Replacements in an antibody Fv modelled against molybdenum cofactor guanylyltransferase

The target is molybdenum cofactor guanylyltransferase from Alphaproteobacteria.

Target sequence: MIGCVLLAGGKSSRMNSVDKTLLEIYGHSLLSIILNKLELDKNKIVLNTNREPEIFKQYKLNIIKDSLPNHQGPLAGILSGLEWFDKQNMNFEWIVSIPIDTPFFPKNLIRKLYDETIKKNKLIGVAKSNGRNHPVFSIWHISIKKPLIKALNSNIRKIDLFTKTYTPVEVEFKSSVDQFFNINTPEDLEIAKKMYKESHL

Starting Fv, with VH and VL each numbered sequentially rather than by an antibody scheme: VH: EVHLVESGGGLVQPGRSLRLSCAASGFIFSAYFMHWVRQAPGKGLEWVSDISQDGRYTGYADSVKGRFTVSRDNAKNSLYLQMNSLRGEDTAIYYCAKDTAEKPPGPYDGMGVWGQGTTVTVSS VL: DIQMTQSPILLSASVGDRVTITCRASQSVFKFFNWYQQRTNGSPRLLIYAANKLQSGVPSRFSGSGSGTDFTLTINSLQPDDEADYYCQQDPGSSPSTFGAGTRLEIK

A model of the two together, with the target as the first chain:
């Protein structure tokens, strides 16, 4: 079974005093756009955030915080997802990481990450597009939990440095649009509005 | 020289409690996962518990879950196993063990250093 | 839990022989797999970790191979001091670790 951790937390969630988790595109939050795209049962999704859960109550998601509060960045959020799904009595074996600031990712993201990673018999798969890796868009075998704890407690913080030791599958996604476009600035938000209107998301 | 010394074993009645200790020396104790492994008389090895460097992650075998608690005190270079509600099947030699460490940290580890063990006998 | 099936249970061989011990996991453990030696009245000793990595201080006549579900320990040119019990172990981090039931190696 495949679980999904949505990464919404951390210091980089602010954008010129604007909280990225509150951004909207034509009245739709980034999170609602992602949830509609995923079409997953809510028991297969967790939201990793350090914000008050009440902000996200309307989405009826399981909400989790980083389990290692002295560590920042996507590895800590991924670990929180691995820990949460490992505790469930539903046999979650694989966890997909998705950042909420990149809402236009391919609809087949999870399926393709899983299929290519299984085919190559690897523990980690990362998304690649136009010659560039997008390591926060990644799939993780549940057995990575303890090695990841060891690495974080040894001050390994960069996702590429950790994943490199597992020779991850680089899963190629091709599209005429930039499906891995990050929303980091007000200018990015205007570009995202155009992308949303054109794609009939 | 890396050295692990278990203590606290003994004869104890069923239903009682016992606390095992493991004193570590010759390495930076707080940098490693630690393990408890036991071996019943004439039997093979059974993993019991592990604990992360900072103590925030603990794992337990199903046979001991809810009865045993692993802990560590990094200031004292000590690993502990609190054993409650002891049963006859808990009779064993108990070993503490230290993970291997590669530099840089590798993806896979084994239990690289073991103590001599301490014997726990649960009998009425 | 992941069951480890180790074979043979008992192995008898002569000094200088090449011997193999096998272990099968009930599901893939990738390379989260180790081999241990335990001499009579001794503590366990790590021989091989990560399926095929030789632990420091272990003679090069020991080697490990495999990944996923099927693993092999090989001892080339058996020595008298190799008389021991041998255990495989899986430890993928997501489930309790388990050991195989063991293989007793006897030197003729």
């Amino acid at each position: 079974m495949i679980g999904c951790v949505l990464l919404a937390g951390g210091k980089s969630s602010r954008m010129n005093s604007v909280d990225k988790t509150l951004l909207e595109i034509y009245g739709h939050s980034l999170l609602s756009i992602i949830l509609n795209k995923l079409e997953l049962d809510k028991n297969k999704i967790v939201l990793n955030t350090n914000r008050e859960p009440e902000i996200f109550k309307q989405y009826k998601l399981n909400i989790i915080k980083d389990s290692l509060p002295n560590h920042q960045g996507p590895l800590a959020g991924i670990l929180s997802g691995l820990e949460w799904f490992d505790k469930q009595n539903m046999n979650f074996e694989w966890i997909v990481s998705i950042p909420i600031d990149t809402p236009f990712f391919p609809k087949n993201l999870i399926r393709k990450l899983y299929d290519e990673t299984i085919k190559k018999n690897k523990l980690i798969g990362v998304a690649k597009s136009n010659g560039r890796n997008h390591p926060v868009f990644s799939i993780w075998h549940i057995s990575i939990k303890k090695p990841l704890i060891k690495a974080l407690n040894s001050n390994i913080r960069k996702i590429d440095l950790f994943t490199k030791t597992y020779t991850p599958v680089e899963v190629e996604f091709k599209s005429s649009v930039d499906q891995f476009f990050n929303i980091n600035t007000p200018e990015d938000l205007e570009i995202a509005k155009k992308m949303y209107k054109e794609s009939h998301l | 020289e890396v050295h692990l010394v278990e203590s606290g074993g003994g004869l104890v009645q069923p239903g009682r409690s016992l606390r095992l200790s493991c004193a570590a020396s010759g390495f930076i104790f707080s940098a490693y996962f630690m393990h408890w492994v036991r071996q019943a008389p004439g039997k093979g090895l059974e993993w019991v518990s592990d604990i992360s460097q900072d103590g925030r992650y603990t794992g337990y075998a199903d046979s001991v879950k809810g009865r045993f608690t692993v802990s560590r005190d990094n200031a004292k270079n000590s690993l502990y196993l609190q054993m409650n509600s002891l049963r006859g099947e808990d009779t064993a030699i108990y070993y503490c063990a230290k993970d291997t460490a590669e530099k840089p940290p590798g993806p896979y580890d084994g239990m690289g250093v073991w103590g001599q063990g301490t014997t726990v006998t649960v009998s009425s | 839990d992941i069951q480890m099936t180790q074979s043979p249970i008992l192995l008898s061989a002569s000094v200088g022989d090449r011997v193999t011990i096998t272990c099968r996991a009930s599901q893939s453990v990738f390379k989260f797999f180790n081999w241990y030696q335990q001499r009579t009245n001794g503590s366990p000793r790590l021989l091989i970790y990560a399926a095929n990595k030789l632990q420091s201080g272990v003679p090069s006549r020991f080697s490990g191979s495999g990944s996923g579900t099927d693993f092999t320990l090989t001892i080339n040119s058996l020595q008298p001091d190799d008389e021991a019990d041998y255990y495989c172990q899986q430890d993928p981090g997501s489930s309790p670790s388990t050991f195989g039931a063991g293989t007793r190696l006897e030197i003729k």

All structures and changes in binding described here come from computation, and none has been measured.

1. The first mutant carries VL Gly93Lys, in CDR-L3 of the starting Fv, which serves as the initial working design. Gly93 only grazes target Ser143, Lys145 and Lys146. As a result of the replacement, predicted affinity falls sharply, and the mutant cannot be placed on the target reliably. A long, positive side chain probably suits this spot poorly, since it needs room that glycine does not and brings like charge close to the target lysines. Gly93 is retained.

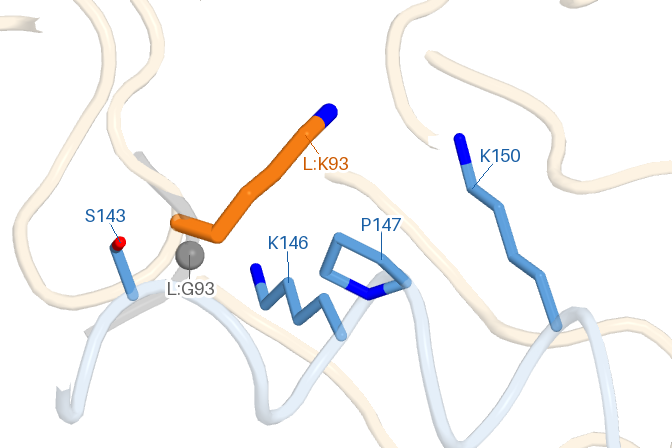
VL Gly93Lys beside target Ser143, Lys146, Pro147 and Lys150, with the old residue in gray, the new one in orange and target residues in blue. Each close-up shows one of several predicted models, with close polar atoms joined by dashes; only those that persist from model to model count as bonds in the text.

2. This mutant combines VH Phe33Leu with VL Pro92Tyr and Ser94Asn. Phe33, in CDR-H1, rests against target Lys146, Ile149 and Lys150. In CDR-L3, Pro92 skims target Ser143 and Ile144, while Ser94 meets target Ile142. Adding these replacements should make binding much weaker, and no dependable model of the complex emerges. Leucine may offer too little surface in place of the ring, or the larger side chains may crowd CDR-L3, but the effects cannot be separated. None is kept.

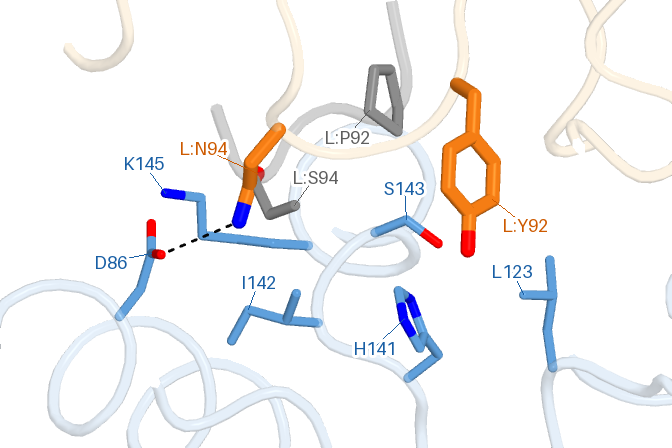
VL Ser94Asn and Pro92Tyr, with target residues including His141, Ile142, Ser143 and Lys145.

3. The replacements here are VH Asp54Phe, VH Asp99Glu and VL Gln55His. Asp54, in CDR-H2, makes only marginal contact with target Leu68 and Asn153. Asp99, in CDR-H3, forms a salt bridge with target Lys150, and Gln55, in CDR-L2, has no persistent contact. The variant is predicted to bind the target better. Phe54 now lies against target Asn153, Glu99 preserves the salt bridge, and His55 remains out of contact. VH Arg56 also shifts from target Pro69 to Ser67. The ring may add useful buried surface, and the longer acid may reach the lysine more comfortably, although no replacement is tested alone. All three enter the working design.

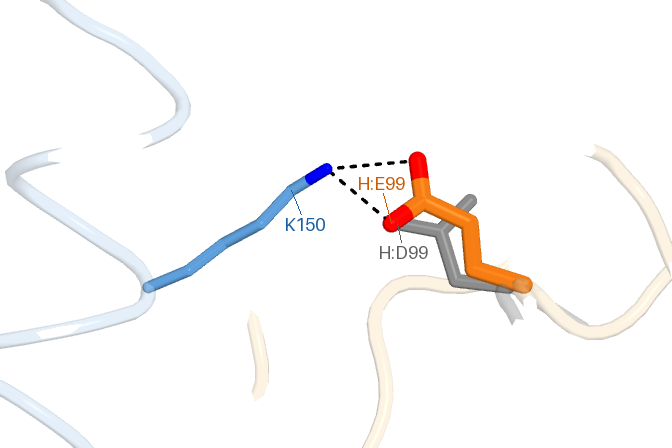
VH Asp99Glu with target Lys150.

4. VL Pro92Asn alters a CDR-L3 residue that, in the working design, just brushes target Ser143. Applied to this binder, it is predicted to be beneficial for binding. Asn92 makes fuller contact with target Ser143. Elsewhere, VH Pro105 comes to rest on target Ile156, and VH Arg56 loosens its contact with target Ser67. A modest polar side chain plausibly fits beside the serine, and removing the proline ring may let the loop settle closer. Asn92 is carried forward.

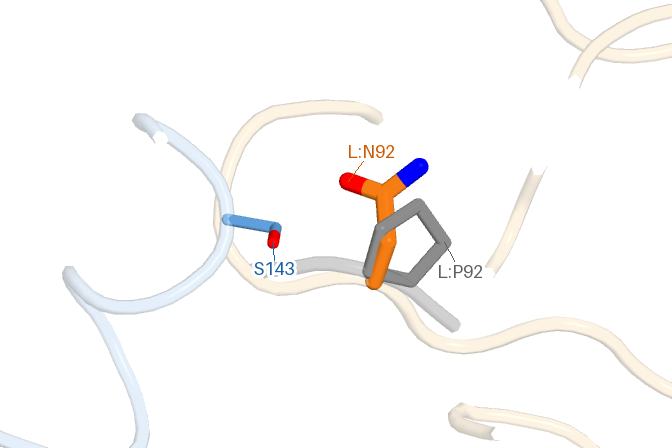
VL Pro92Asn with target Ser143.

5. This mutant pairs VH Pro107Arg with VL Lys53Thr. Pro107, in CDR-H3, lies against target Thr165 and Tyr166 and hydrogen-bonds to the latter through its backbone. Lys53, in CDR-L2, makes no lasting contact. The computed outcome for engagement of the target is an improvement. Arg107 touches only target Thr165, but its neighbours take over at target Tyr166, where VH Gly106 supplies a backbone hydrogen bond and VH Tyr108 a side-chain contact. VH Pro105 also gains target Ser154. The benefit may come from this resettling of CDR-H3. Thr53 touches nothing, yet removing a positive charge could also help against a lysine-rich site. Both replacements join the working design.

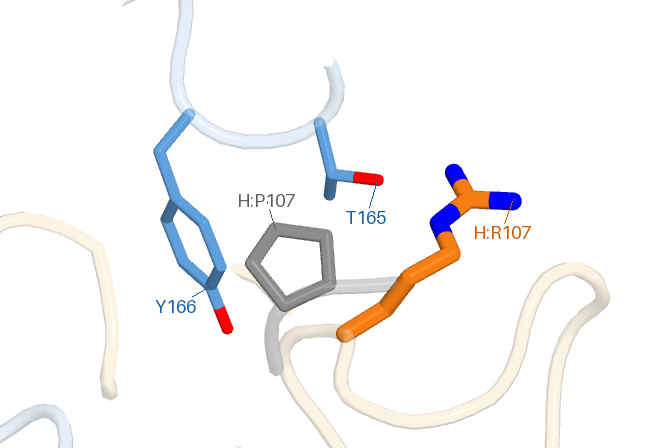
VH Pro107Arg with target Thr165 and Tyr166.

6. VL Asn52Ser changes a CDR-L2 residue that has no regular contact with the target. With this replacement, predicted affinity is neither gained nor lost to any clear degree. Ser52 is likewise out of contact, so exchanging one small polar side chain for another probably leaves the interface undisturbed. The working design keeps Asn52.

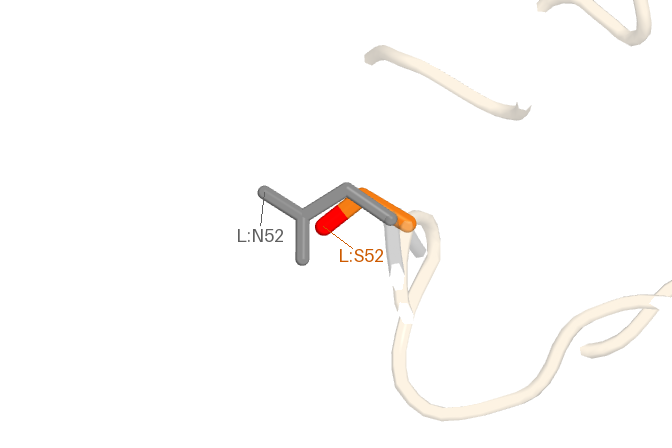
VL Asn52Ser, with no target residue near enough to be drawn.

7. Both replacements in this mutant, VH Lys103Gly and Arg107Pro, fall in CDR-H3. Lys103 has no consistent target contact, and Arg107 leans on target Thr165. Making the two changes should leave binding far weaker. Gly103 is also out of contact. The restored Pro107 regains its contact and backbone hydrogen bond with target Tyr166, while VH Gly106 loses its own bond to that residue. This exchange hardly explains so large a drop, and a change in the shape or mobility of the loop may be involved. Neither replacement is adopted.

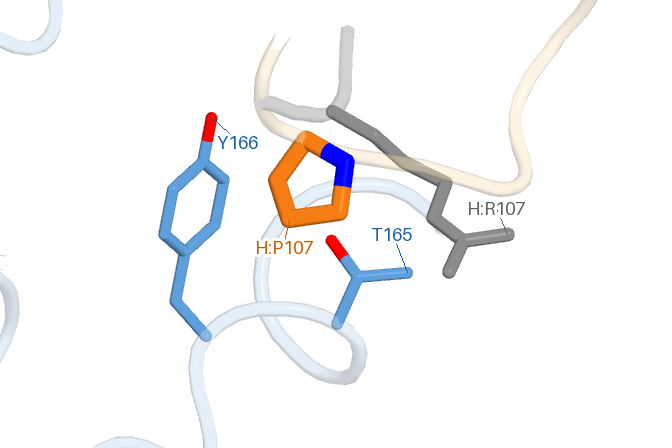
VH Arg107Pro with target Thr165 and Tyr166.

8. This mutant carries VL Phe32Thr, Asn92Asp and Ser94Arg. Phe32, in CDR-L1, sits against target Leu123, Ser143 and Pro147, while Asn92 contacts target Ser143 and Ser94 contacts target Ile142. The variant is expected to bind the target much worse, and its position on the target is uncertain. Threonine probably cannot cover the largely nonpolar patch that the phenyl ring occupies. The new charges in CDR-L3, including a bulky arginine near target Lys145, may contribute as well. The working design is unchanged.

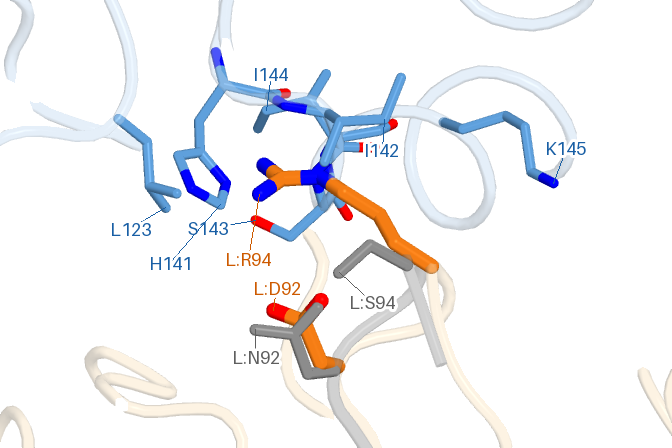
VL Ser94Arg and Asn92Asp overlaid on the working design's pose, with target residues including Ile142, Ser143, Ile144 and Lys145.

9. VH Arg56Val is combined with VL Phe32Ile. Arg56, in CDR-H2, has only a glancing contact with target Ser67, and Phe32 spans target Leu123, Ser143 and Pro147. Applied together, the replacements are predicted to be strongly detrimental to binding, and the modelling yields no trustworthy complex. Isoleucine is hydrophobic but branched and smaller, so VL position 32 may need the breadth of a flat ring. An effect of Val56 cannot be excluded. Both replacements are discarded.

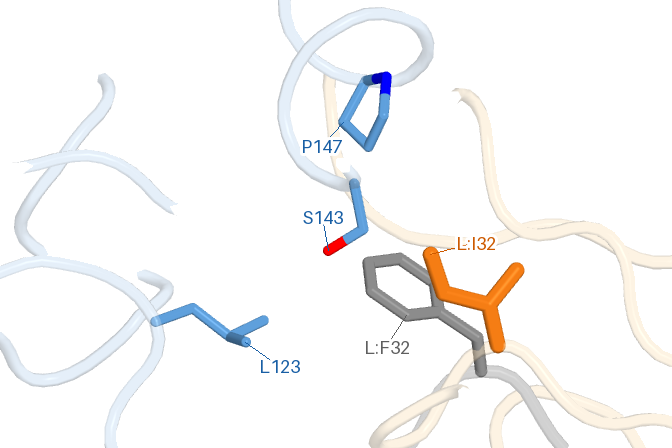
VL Phe32Ile with target Leu123, Ser143 and Pro147.

10. VH Lys103Gly is now made alone, at a CDR-H3 position with no sustained target contact. The predicted outcome for engagement of the target is a large loss. Gly103 makes no contact either, but VH Asp109 loses its salt bridge with target Lys150. This replacement could therefore account for the drop in mutant 7 without any contribution from Pro107. That mutant retains the salt bridge, however, so the likelier shared cause is that glycine makes CDR-H3 too flexible to hold its binding shape. Lys103 stays.

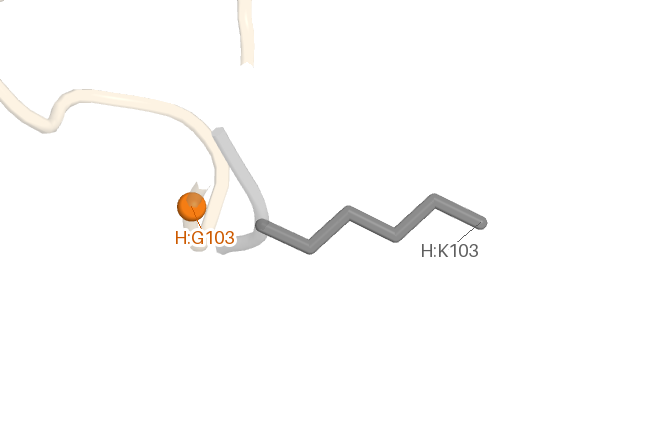
VH Lys103Gly, with no target residue close enough to be shown.

11. This mutant contains VH Phe33Tyr, VH Phe54Trp and VL Phe30Leu. In the working design, Phe33 contacts target Ile149 and Lys150, and Phe54 contacts target Asn153. Phe30, in CDR-L1, lies against target Leu123 and His141. As a result of these replacements, much of the predicted affinity is lost, and no binding mode is well defined. The enlarged VH rings may fit poorly, and leucine may cover less of the target leucine and histidine than phenylalanine does. Their separate contributions are unresolved, and none is carried forward.

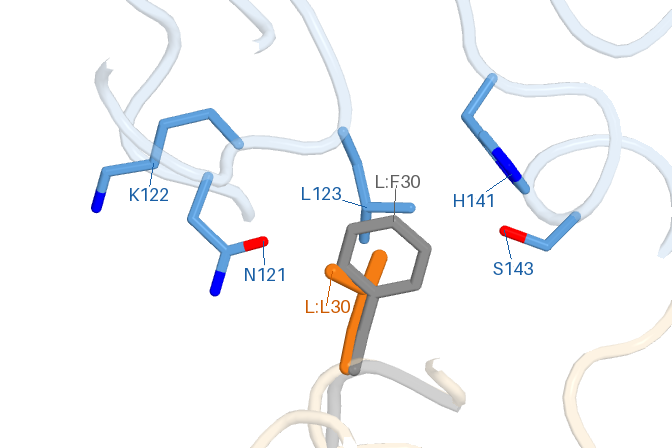
VL Phe30Leu overlaid on the working design's pose, with target residues including Lys122, Leu123 and His141.

12. VH Lys103Gly is paired with VL Phe32Arg. Lys103 stays clear of the target, whereas Phe32 covers target Leu123, Ser143 and Pro147. Adding the pair should make binding much weaker, and the mutant finds no convincing placement. Arginine would put a positive charge on a mostly nonpolar patch near target Lys146, which is likely to be unfavourable. Because Gly103 alone already causes a large predicted loss, the cost of Arg32 remains uncertain. The working design keeps both original residues.

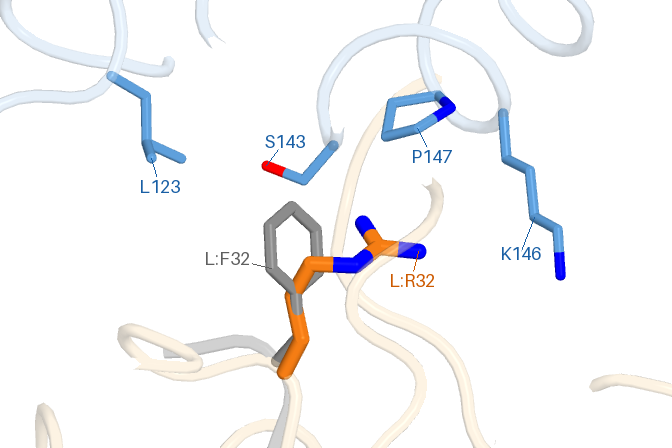
VL Phe32Arg with target Leu123, Ser143, Lys146 and Pro147.

13. The replacements are VH Gln53Asn, VH Asp109Glu and VL Phe30Ile. Gln53, in CDR-H2, hydrogen-bonds to the backbone of target Lys150 and both touches and hydrogen-bonds to target Asn153. Asp109, in CDR-H3, forms a salt bridge with target Lys150, and Phe30 contacts target Leu123 and His141. The variant is predicted to bind far worse, with no reliable arrangement on the target. Each replacement preserves general chemistry but alters geometry: asparagine is shorter, glutamate is longer and isoleucine lacks the ring. Any of these could upset a close fit, and none is retained.

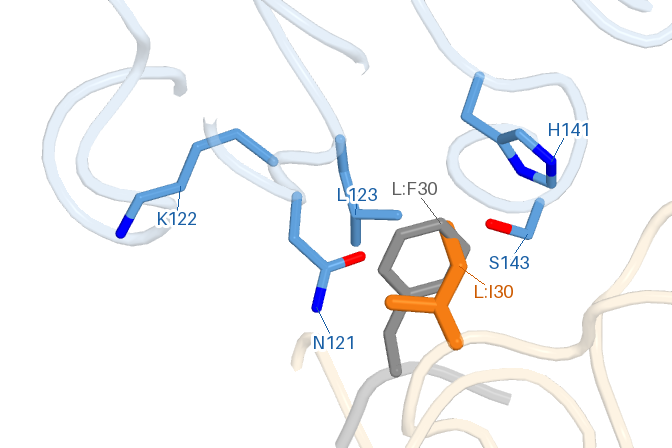
VL Phe30Ile with target residues including Lys122, Leu123 and His141.

14. VH Phe33Tyr, made alone, adds a hydroxyl to the CDR-H1 ring that rests on target Ile149 and Lys150. Applied to this binder, it is predicted to be detrimental, though less severely than the combination in mutant 11. Tyr33 contacts target Lys146 and Lys150 but no longer Ile149. VH Tyr57 leaves target Lys146 to touch and hydrogen-bond with target Glu83, and VH Glu99 gains a salt bridge to target Lys146. These new polar interactions evidently do not compensate, which suggests that the nonpolar fit against target Ile149 matters more. Phe33 is kept.

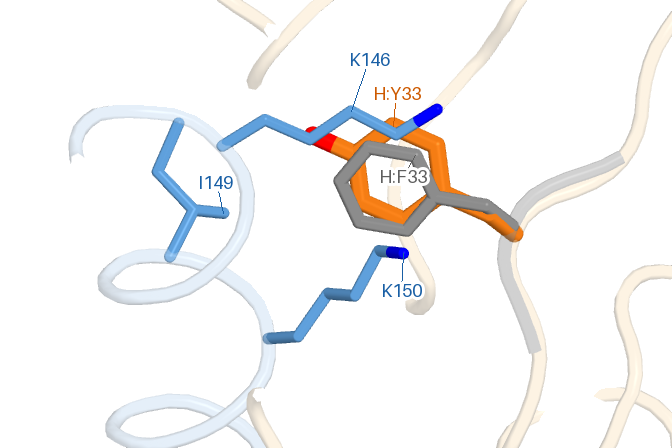
VH Phe33Tyr with target Lys146, Ile149 and Lys150.

15. This mutant carries VH Phe33Met, Pro105Tyr and Arg107Val. Phe33 lies against target Ile149 and Lys150, Pro105 against target Ser154 and Ile156, and Arg107 against target Thr165. The computed outcome for engagement of the target is a large loss. Met33, like Tyr33, trades target Ile149 for Lys146, and VH Tyr57 again moves from target Lys146 to Glu83, this time also touching target Leu68. Tyr105 contacts target Ile156 and Leu161, and Val107 still meets target Thr165. The recurring shift points to position 33, while removing Pro105 may also loosen CDR-H3, but neither effect is isolated. The replacements are not adopted.

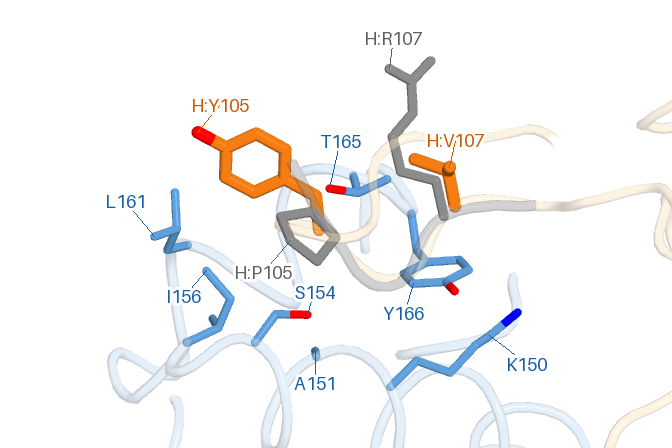
VH Pro105Tyr and Arg107Val, with target residues including Ser154, Ile156, Leu161, Thr165 and Tyr166.

The best design overall is the working design established by mutant 5. It carries VH Asp54Phe, Asp99Glu and Pro107Arg together with VL Lys53Thr, Gln55His and Pro92Asn. It is predicted to bind far better than the starting Fv, and its interface is modelled with confidence.

Final Fv sequence: VH: EVHLVESGGGLVQPGRSLRLSCAASGFIFSAYFMHWVRQAPGKGLEWVSDISQFGRYTGYADSVKGRFTVSRDNAKNSLYLQMNSLRGEDTAIYYCAKETAEKPPGRYDGMGVWGQGTTVTVSS VL: DIQMTQSPILLSASVGDRVTITCRASQSVFKFFNWYQQRTNGSPRLLIYAANTLHSGVPSRFSGSGSGTDFTLTINSLQPDDEADYYCQQDNGSSPSTFGAGTRLEIK

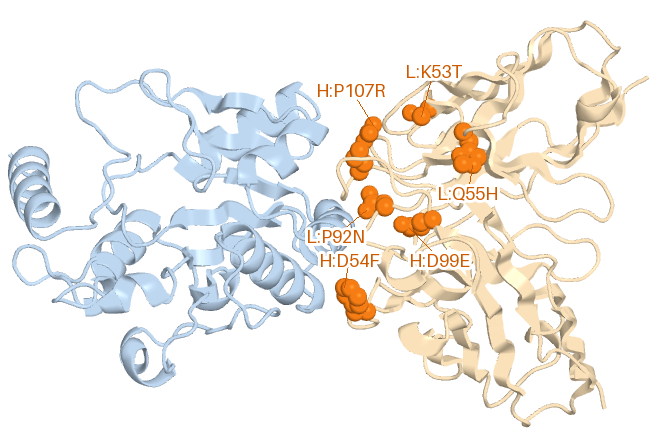
The whole final complex, with the target in pale blue, the binder in pale orange and the side chains that differ from the start as orange spheres.

Against this target, the predictions favour a binder that meets the helical Lys146 and Lys150 with acidic side chains and covers the neighbouring nonpolar surface with aromatic rings. VH Asp50 and VL Asp91 pair with target Lys146, and VH Glu99 and Asp109 with target Lys150. Phenylalanine is preferred at VH 33, against target Ile149, with VH Tyr57 alongside. It also appears to suit VL 30 and 32, around target Leu123, although these positions are changed only in combination with others.

Around this core, the favoured design uses VH Gln53 for hydrogen bonds to target Lys150 and Asn153, with VH Phe54 also against Asn153. CDR-L3 has modest, uncharged side chains, VL Asn92 and Ser94, facing target Ser143 and Ile142. In CDR-H3, VH Pro105, Gly106, Arg107 and Tyr108 together cover target Ser154, Ile156, Thr165 and Tyr166.

The predictions most directly disfavour lysine at VL 93, tyrosine at VH 33 and glycine at VH 103, even though that last position makes no steady contact. With less certainty, they also argue against removing the CDR-L1 rings or crowding CDR-L3 with large side chains.